Scientist: The target is a DUF1841 family protein from Candidatus Campbellbacteria: MQMSEKKNGKKQPFHEVILGKMREQIEHLPTAQAEADMRKYGTILRESKLPSDKIDEIVIAIALMNQSIPEHYDTKAKNYLKKLTAKITAEIK

The starting nanobody, numbered sequentially, is: QVQLQESGGGLVQAGGSLRLSCAASGRILRILQMGWYRQAPGKERELVATIRSSGSIKYADSVRGRFTIARDNAKNTVYLQMNSLNPEDTAVYYCNAVVLGEDYDFALAYWGQGTQVTVSS

Predicted starting complex, target first:
């Protein structure tokens, strides 16, 4: 899959593009489409050849996304984001 | 299961200095990032400074050159030295940490309760 996005006229790194798309879904939770799209982008991120020096940055971004979702709002999305950080950090170990 | 304890806020005259501290405690496997955000009345919370486990540091443009973040890894504590303070720095300052917990293999973000910094002219 080819992913290229501009922000302020500049190309962004692949992981920043995907993280941005995941953040966009937060505004539409708890709709089934937003949950599916979040999982779609999270899967793309997990299966990508990520630079090893960016893994902590990615995990940090996902954890902060998770906290931006109110606790009572959507536990499915929050649980998914927890699992995603676990899988990504396990690849480093 | 992780607690953040902030200290060091208060009232200071313009041009003065303050040092904030934040200690993380609890069931921590690894701290990925610690840092400070602030929120002034009527404004959104904004990043002030962060330090990652790698040592990488980020500052907001408005504080660059005046504020310094540092971490004591042995104590899981982050400090924010704030120099040349001006009234626009008045805000509640929140400590933030992104942590891998001991009981779970996932990362979560934690926030302190906030400490007030007031800079009078």
């Amino acid at each position: 899959m080819q992913m290229s996005e501009k922000k302020n006229g500049k190309k962004q790194p692949f992981h920043e593009v995907i993280l941005g798309k995941m953040r966009e879904q937060i505004e539409h939770l708890p709709t089934a489409q937003a949950e599916a799209d979040m999982r779609k982008y999270g899967t793309i991120l997990r299966e990508s050849k990520l630079p090893s020096d960016k893994i902590d940055e990615i995990v940090i971004a996902i954890a902060l996304m998770n906290q931006s979702i109110p606790e009572h709002y959507d536990t499915k999305a929050k649980n998914y984001l927890k699992k995603l950080t676990a899988k990504i950090t396990a690849e480093i170990k | 299961q992780v607690q953040l304890q902030e200290s060091g806020g208060g009232l200071v005259q313009a041009g003065g200095s303050l040092r904030l501290s934040c200690a993380a405690s609890g069931r921590i496997l690894r701290i990925l990032q610690m840092g400070w955000y602030r929120q002034a009345p009527g404004k959104e919370r904004e990043l002030v400074a962060t330090i990652r486990s790698s040592g990488s540091i980020k500052y907001a443009d408005s504080v660059r050159g005046r504020f310094t973040i540092a971490r004591d890894n042995a104590k899981n504590t982050v400090y924010l030295q704030m120099n040349s303070l001006n009234p626009e720095d008045t805000a509640v300052y929140y400590c933030n940490a992104v942590v891998l917990g001991e009981d779970y293999d996932f990362a979560l973000a934690y926030w302190g309760q906030g400490t007030q910094v007031t800079v009078s002219s």

Colleague: Every structure and binding outcome here is predicted, and none is measured.

Scientist: Does F106V leave the nanobody's affinity intact?

Colleague: Predicted affinity actually increases. In CDR3, both Phe106 and the smaller valine rest against target Lys82, so the contacts don't explain the gain. This mutant becomes the reference, our best design so far.

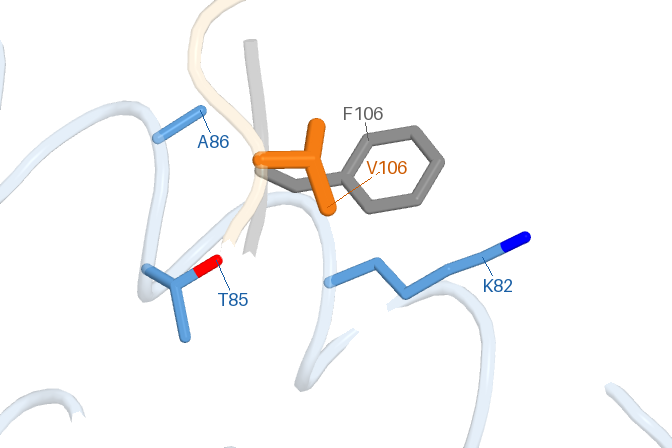
F106V near target Lys82, Thr85 and Ala86, with the old side chain gray, the new orange and the target blue. Each close-up shows one of several predicted models, with close polar atoms joined by dashes; the description keeps to bonds found in a majority of the models.

Scientist: Would R52L/L108Q be preferred over the reference?

Colleague: No, the reference is predicted to bind better. In CDR2, Arg52 pairs with target Glu57 and lies against Ile60; uncharged leucine keeps only a Glu57 contact. In CDR3, position 108 leaves target Lys82 and just grazes Ala63. Either loss could outweigh a new backbone hydrogen bond from binder Ala109 to target Gln67.

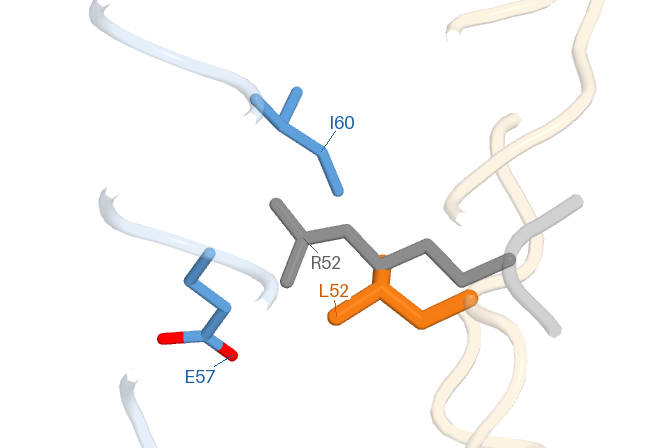
R52L beside target Glu57 and Ile60.

Scientist: Is L32F worse at binding than the reference?

Colleague: Yes, the prediction is worse. This CDR1 ring keeps leucine's contacts with target Val59 and Ile60 and adds Asp56 and Ile92. However, binder Ala107 loses its backbone hydrogen bond and packing with target Thr85, so the extra bulk may disturb CDR3.

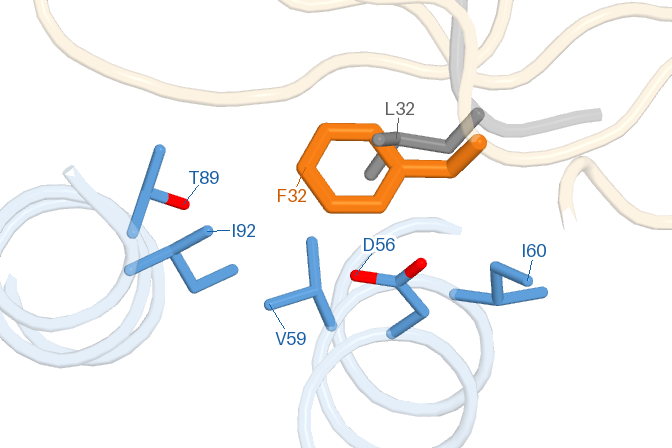
L32F among target Asp56, Val59, Ile60, Thr89 and Ile92.

Scientist: I'm tempted to drop L32F/D105N. Would I miss a better binder?

Colleague: Yes, it is expected to bind better, and becomes the reference. Phe32 now reaches target Thr89 rather than Ile92. In CDR3, neutral Asn105 gives up aspartate's salt bridge to target Lys93 and only brushes Ala86 and Thr89. D105N is all that distinguishes this from the previous mutant, so releasing that bridge may help accommodate the ring.

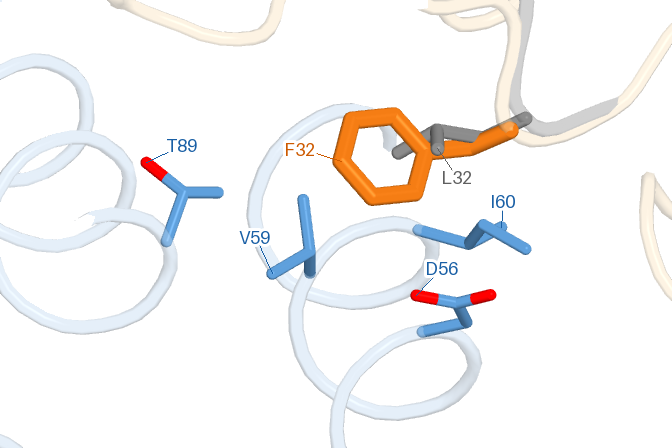
L32F with target Asp56, Val59, Ile60 and Thr89.

Scientist: How would you classify the effect of Q33V/A107N on affinity?

Colleague: Strongly reducing, by prediction, with no reliable binding pose. In the reference, CDR1's Gln33 covers target Ile60, and Ala107 sits against target Thr85, bonding through its backbone. Valine may be too short or asparagine too bulky.

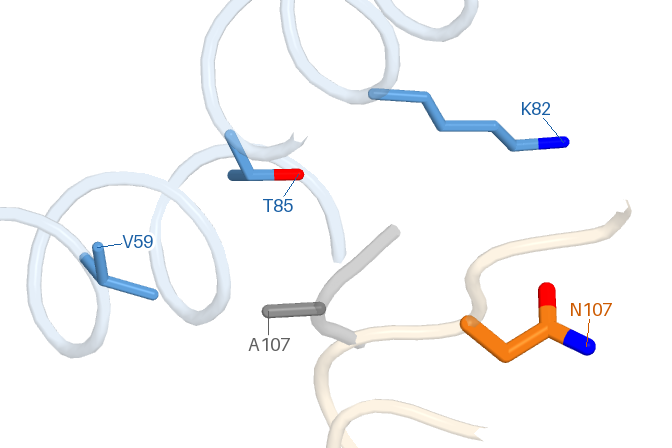
A107N overlaid on the reference pose, near target Val59, Lys82 and Thr85.

Scientist: Does affinity survive L100M/Y110W?

Colleague: It rises in the prediction, and both CDR3 replacements carry forward. Leu100 only skims target Thr89, whereas the longer, flexible methionine settles against it as binder Phe32 loses that contact. Trp110, like tyrosine, hardly meets target Gln67, but binder Asn96 gains a hydrogen bond there. Neither replacement can take sole credit.

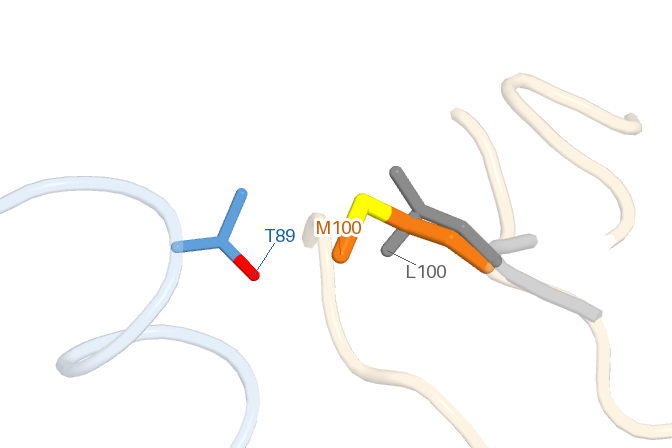
L100M beside target Thr89.

Scientist: Would you choose R52T over the reference?

Colleague: No, the reference is predicted to bind far better. Arg52 by now lacks its salt bridge but still lies along target Ile60, which short threonine scarcely reaches. The binder also loses Asn96's bond to target Gln67 and Ala107's packing against target Thr85. Arginine's long stem probably helps seat the nanobody.

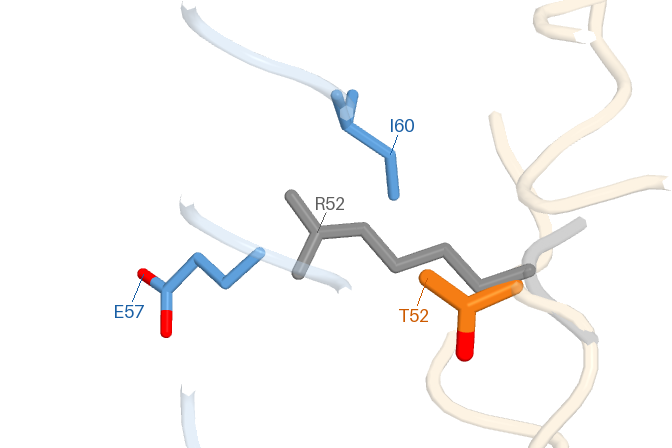
R52T near target Glu57 and Ile60.

Scientist: Is R30K/F32T a weaker binder than the reference?

Colleague: Yes, much weaker as modelled, and its placement is uncertain. In CDR1, lysine keeps the charge Arg30 uses to pair with target Asp56, but changes the geometry. Threonine offers much less surface than Phe32 for target Val59 and Ile60. Either could be responsible.

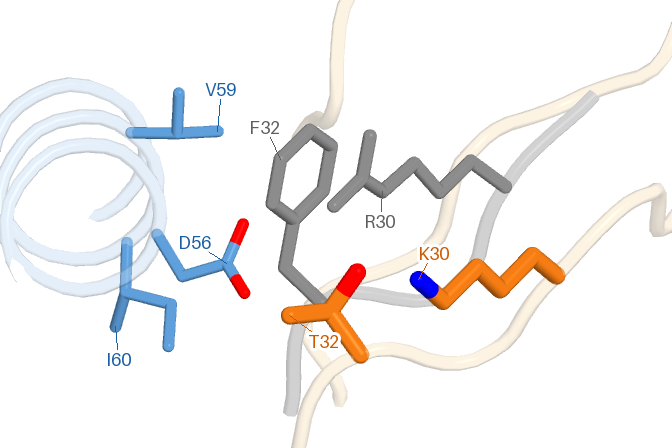
F32T and R30K near target Asp56, Val59 and Ile60.

Scientist: Would skipping S53T/A109I mean missing a better binder?

Colleague: No, predicted binding declines sharply. In CDR2, Thr53 retains a hydroxyl but loses serine's hydrogen bond to target Asp56. Ile109 adds contacts with target Ala63 and Leu64, yet the bonds from its backbone and binder Asn96 to target Gln67 disappear. Binder Val98 also leaves target Leu64. Bulkier side chains may prevent a close approach.

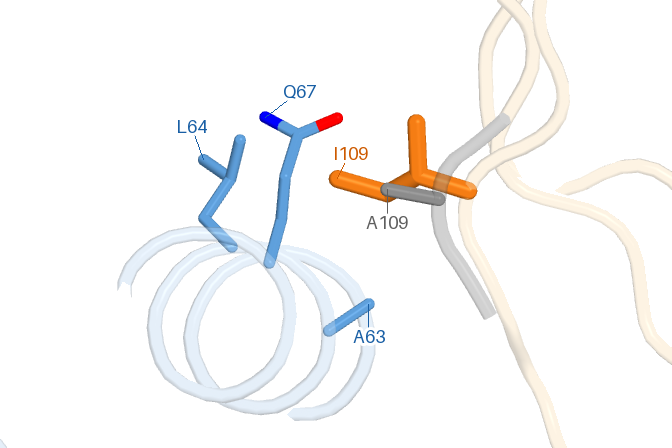
A109I against target Ala63, Leu64 and Gln67.

Scientist: Is V98K enhancing, reducing or neutral for affinity?

Colleague: Heavily reducing, the prediction says, with no dependable pose. Val98 in CDR3 nestles against target Ile60 and Leu64. Lysine brings length and charge to that hydrophobic patch, which probably accommodates neither.

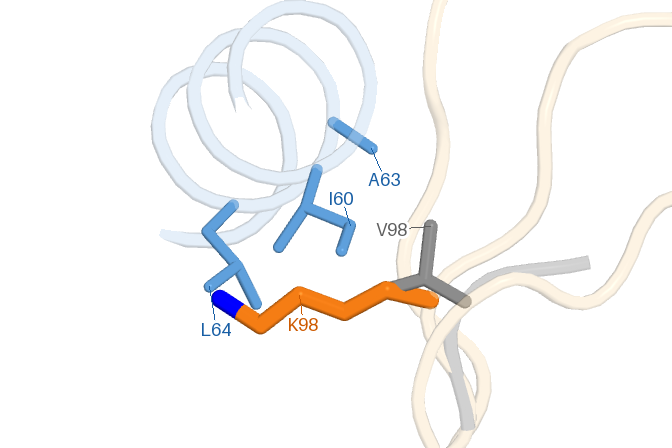
V98K overlaid on the reference pose, near target Ile60, Ala63 and Leu64.

Scientist: Does Y104F/A109Y preserve affinity?

Colleague: No, computed affinity drops steeply, and no convincing complex emerges. Tyr104 in CDR3 has only a glancing contact with target Ala86, while Ala109 fits closely against target Gln67. I suspect crowding by the new ring at 109, though the hydroxyl lost at 104 could also matter.

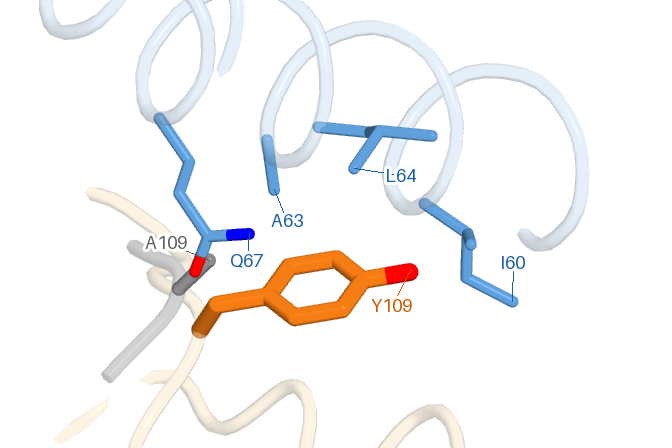
A109Y near target Ile60, Ala63, Leu64 and Gln67.

Scientist: Would V106I be preferable to the reference?

Colleague: No, it is expected to bind far worse. Isoleucine adds just one carbon and meets target Lys82 as valine does, so the contacts leave this unexplained. With phenylalanine also faring worse than valine, the position may favor a compact side chain.

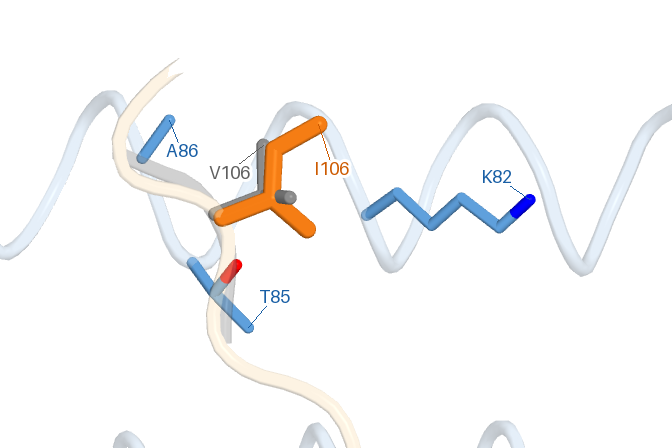
V106I beside target Lys82, Thr85 and Ala86.

Scientist: Does V98I/V106Y bind less well than the reference?

Colleague: Yes, far less well in the prediction. Ile98 adds target Ala63 to its neighbors, and Tyr106 adds target Ala86. But binder Asn96 and Ala109 lose their hydrogen bonds to target Gln67, suggesting that the added bulk shifts CDR3.

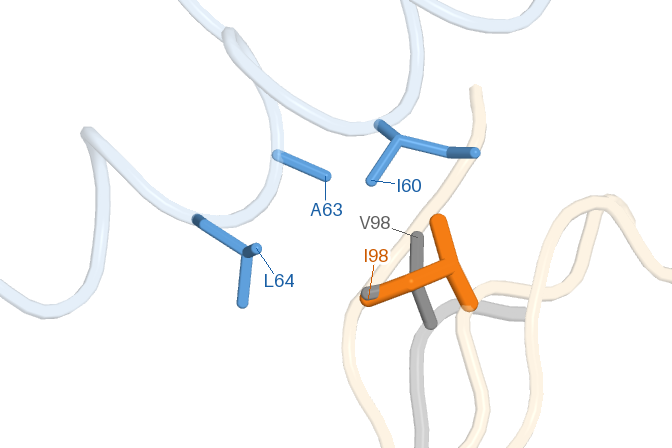
V98I against target Ile60, Ala63 and Leu64.

Scientist: If I leave out R30G/M100L, do I lose a better binder?

Colleague: No, modelled binding falls a long way. Glycine removes Arg30's salt bridge to target Asp56, while Leu100 still contacts target Thr89. Binder Asn96 and Ala107 also let go of target Gln67 and Thr85, respectively. The missing charge is a plausible cause, but the replacements come together.

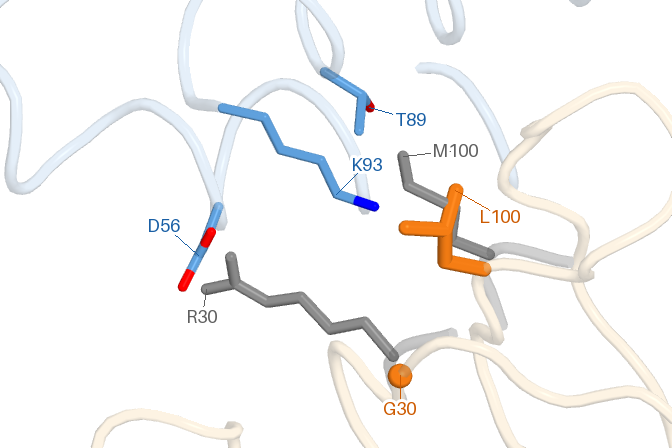
M100L and R30G with target Asp56, Thr89 and Lys93.

Scientist: Which affinity class does F32D fall into?

Colleague: Sharply reducing, as computed, without a trustworthy pose. Phe32 spans target Asp56, Val59 and Ile60. Aspartate removes that hydrophobic cover and would put a negative charge beside target Asp56, both probably costly.

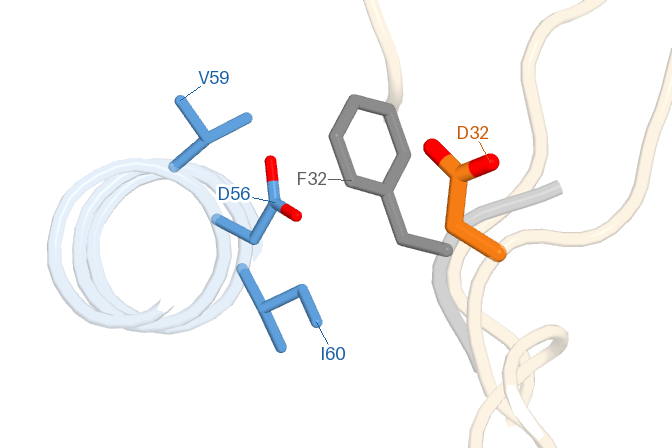
F32D near target Asp56, Val59 and Ile60.

Scientist: Does affinity hold up with V98W?

Colleague: No, predicted affinity plunges, and the binding position is unresolved. Tryptophan is hydrophobic, but probably too large for valine's place against target Ile60 and Leu64. Every larger residue tried at 98 belongs to a much poorer mutant.

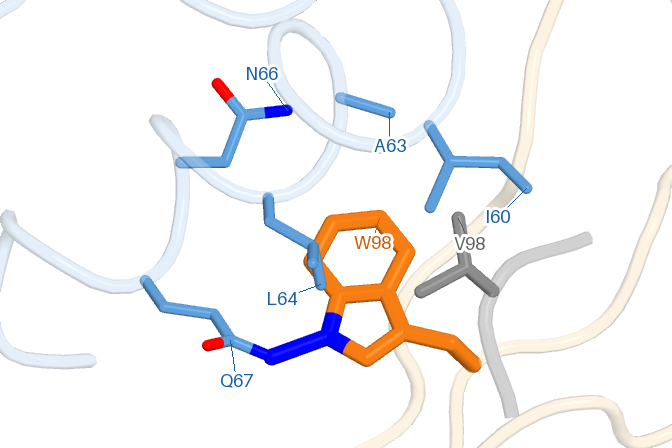
V98W near target Ile60, Ala63, Leu64, Asn66 and Gln67.

Scientist: Would you favor N96T/N105P over the reference?

Colleague: No, the reference is expected to bind better. Threonine, shorter than Asn96, loses the hydrogen bond to target Gln67. Binder Ala109's bond there goes too, as does Val98's contact with target Leu64. Pro105, like asparagine, only grazes target Ala86, though it could reshape the loop.

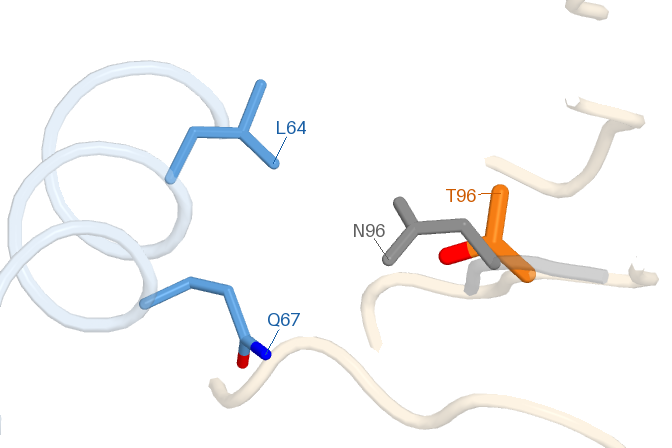
N96T near target Leu64 and Gln67.

Scientist: Is N96S/M100V poorer at binding than the reference?

Colleague: Yes, far poorer by prediction, with no credible pose. Both side chains shorten, so serine may miss Asn96's partner, target Gln67, and valine may miss Met100's, target Thr89. Their effects can't be separated.

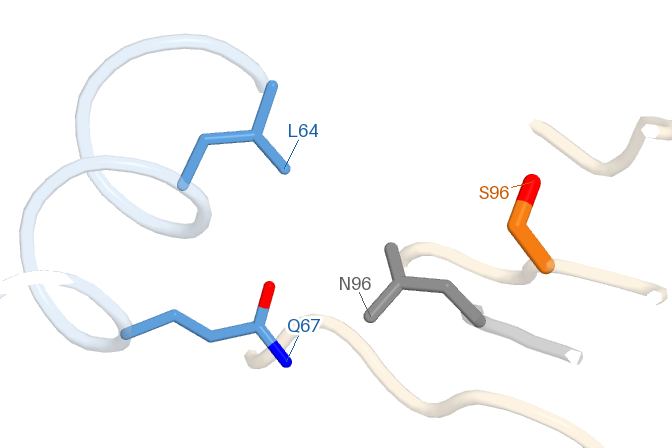
N96S near target Leu64 and Gln67.

Scientist: Would dropping N105T/W110R cost me a better binder?

Colleague: No, predicted binding declines greatly. Thr105 remains in faint contact with target Ala86, while Arg110 loses tryptophan's slight touch on target Gln67. Binder Asn96 and Ala109 both stop hydrogen bonding to target Gln67, so these peripheral positions may support the shape of CDR3.

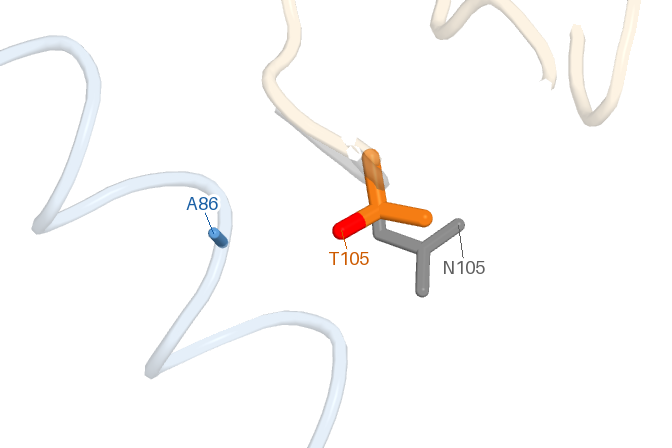
N105T beside target Ala86.

Scientist: Which design comes out best?

Colleague: L32F/L100M/D105N/F106V/Y110W, predicted to bind far better than the start, with a confidently modelled interface: QVQLQESGGGLVQAGGSLRLSCAASGRILRIFQMGWYRQAPGKERELVATIRSSGSIKYADSVRGRFTIARDNAKNTVYLQMNSLNPEDTAVYYCNAVVMGEDYNVALAWWGQGTQVTVSS

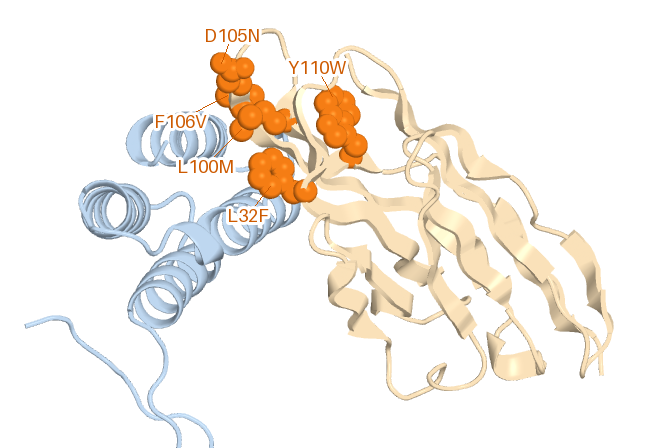
The final complex, with the target pale blue, the binder pale orange and the changed side chains as orange spheres.

Scientist: What does this target want from a binder?

Colleague: The predictions favor hydrophobic cover for its helical patch of Val59, Ile60 and Leu64. The binder supplies a ring at 32, advantageous only alongside Asn105, a compact valine at 98, and the long side chains of Gln33 and Arg52.

Polar partners flank that patch. Target Asp56 takes a salt bridge from binder Arg30 and a hydrogen bond from Ser53. Target Gln67 bonds with binder Asn96 and the Ala109 backbone, with framework Trp111 alongside. Further along the target, Lys82 meets binder Val106 and Leu108, Thr85 bonds with the Ala107 backbone, and Thr89 meets Met100.

The predictions argue against charge at binder positions 32 or 98, shortening Arg52, and enlarging Val98 or Val106. Less certainly, since those replacements come in pairs, they favor keeping Arg30, Asn96 and the alanines at 107 and 109. Extra contacts generally don't pay when they cost the hydrogen bonds to target Gln67 or Thr85.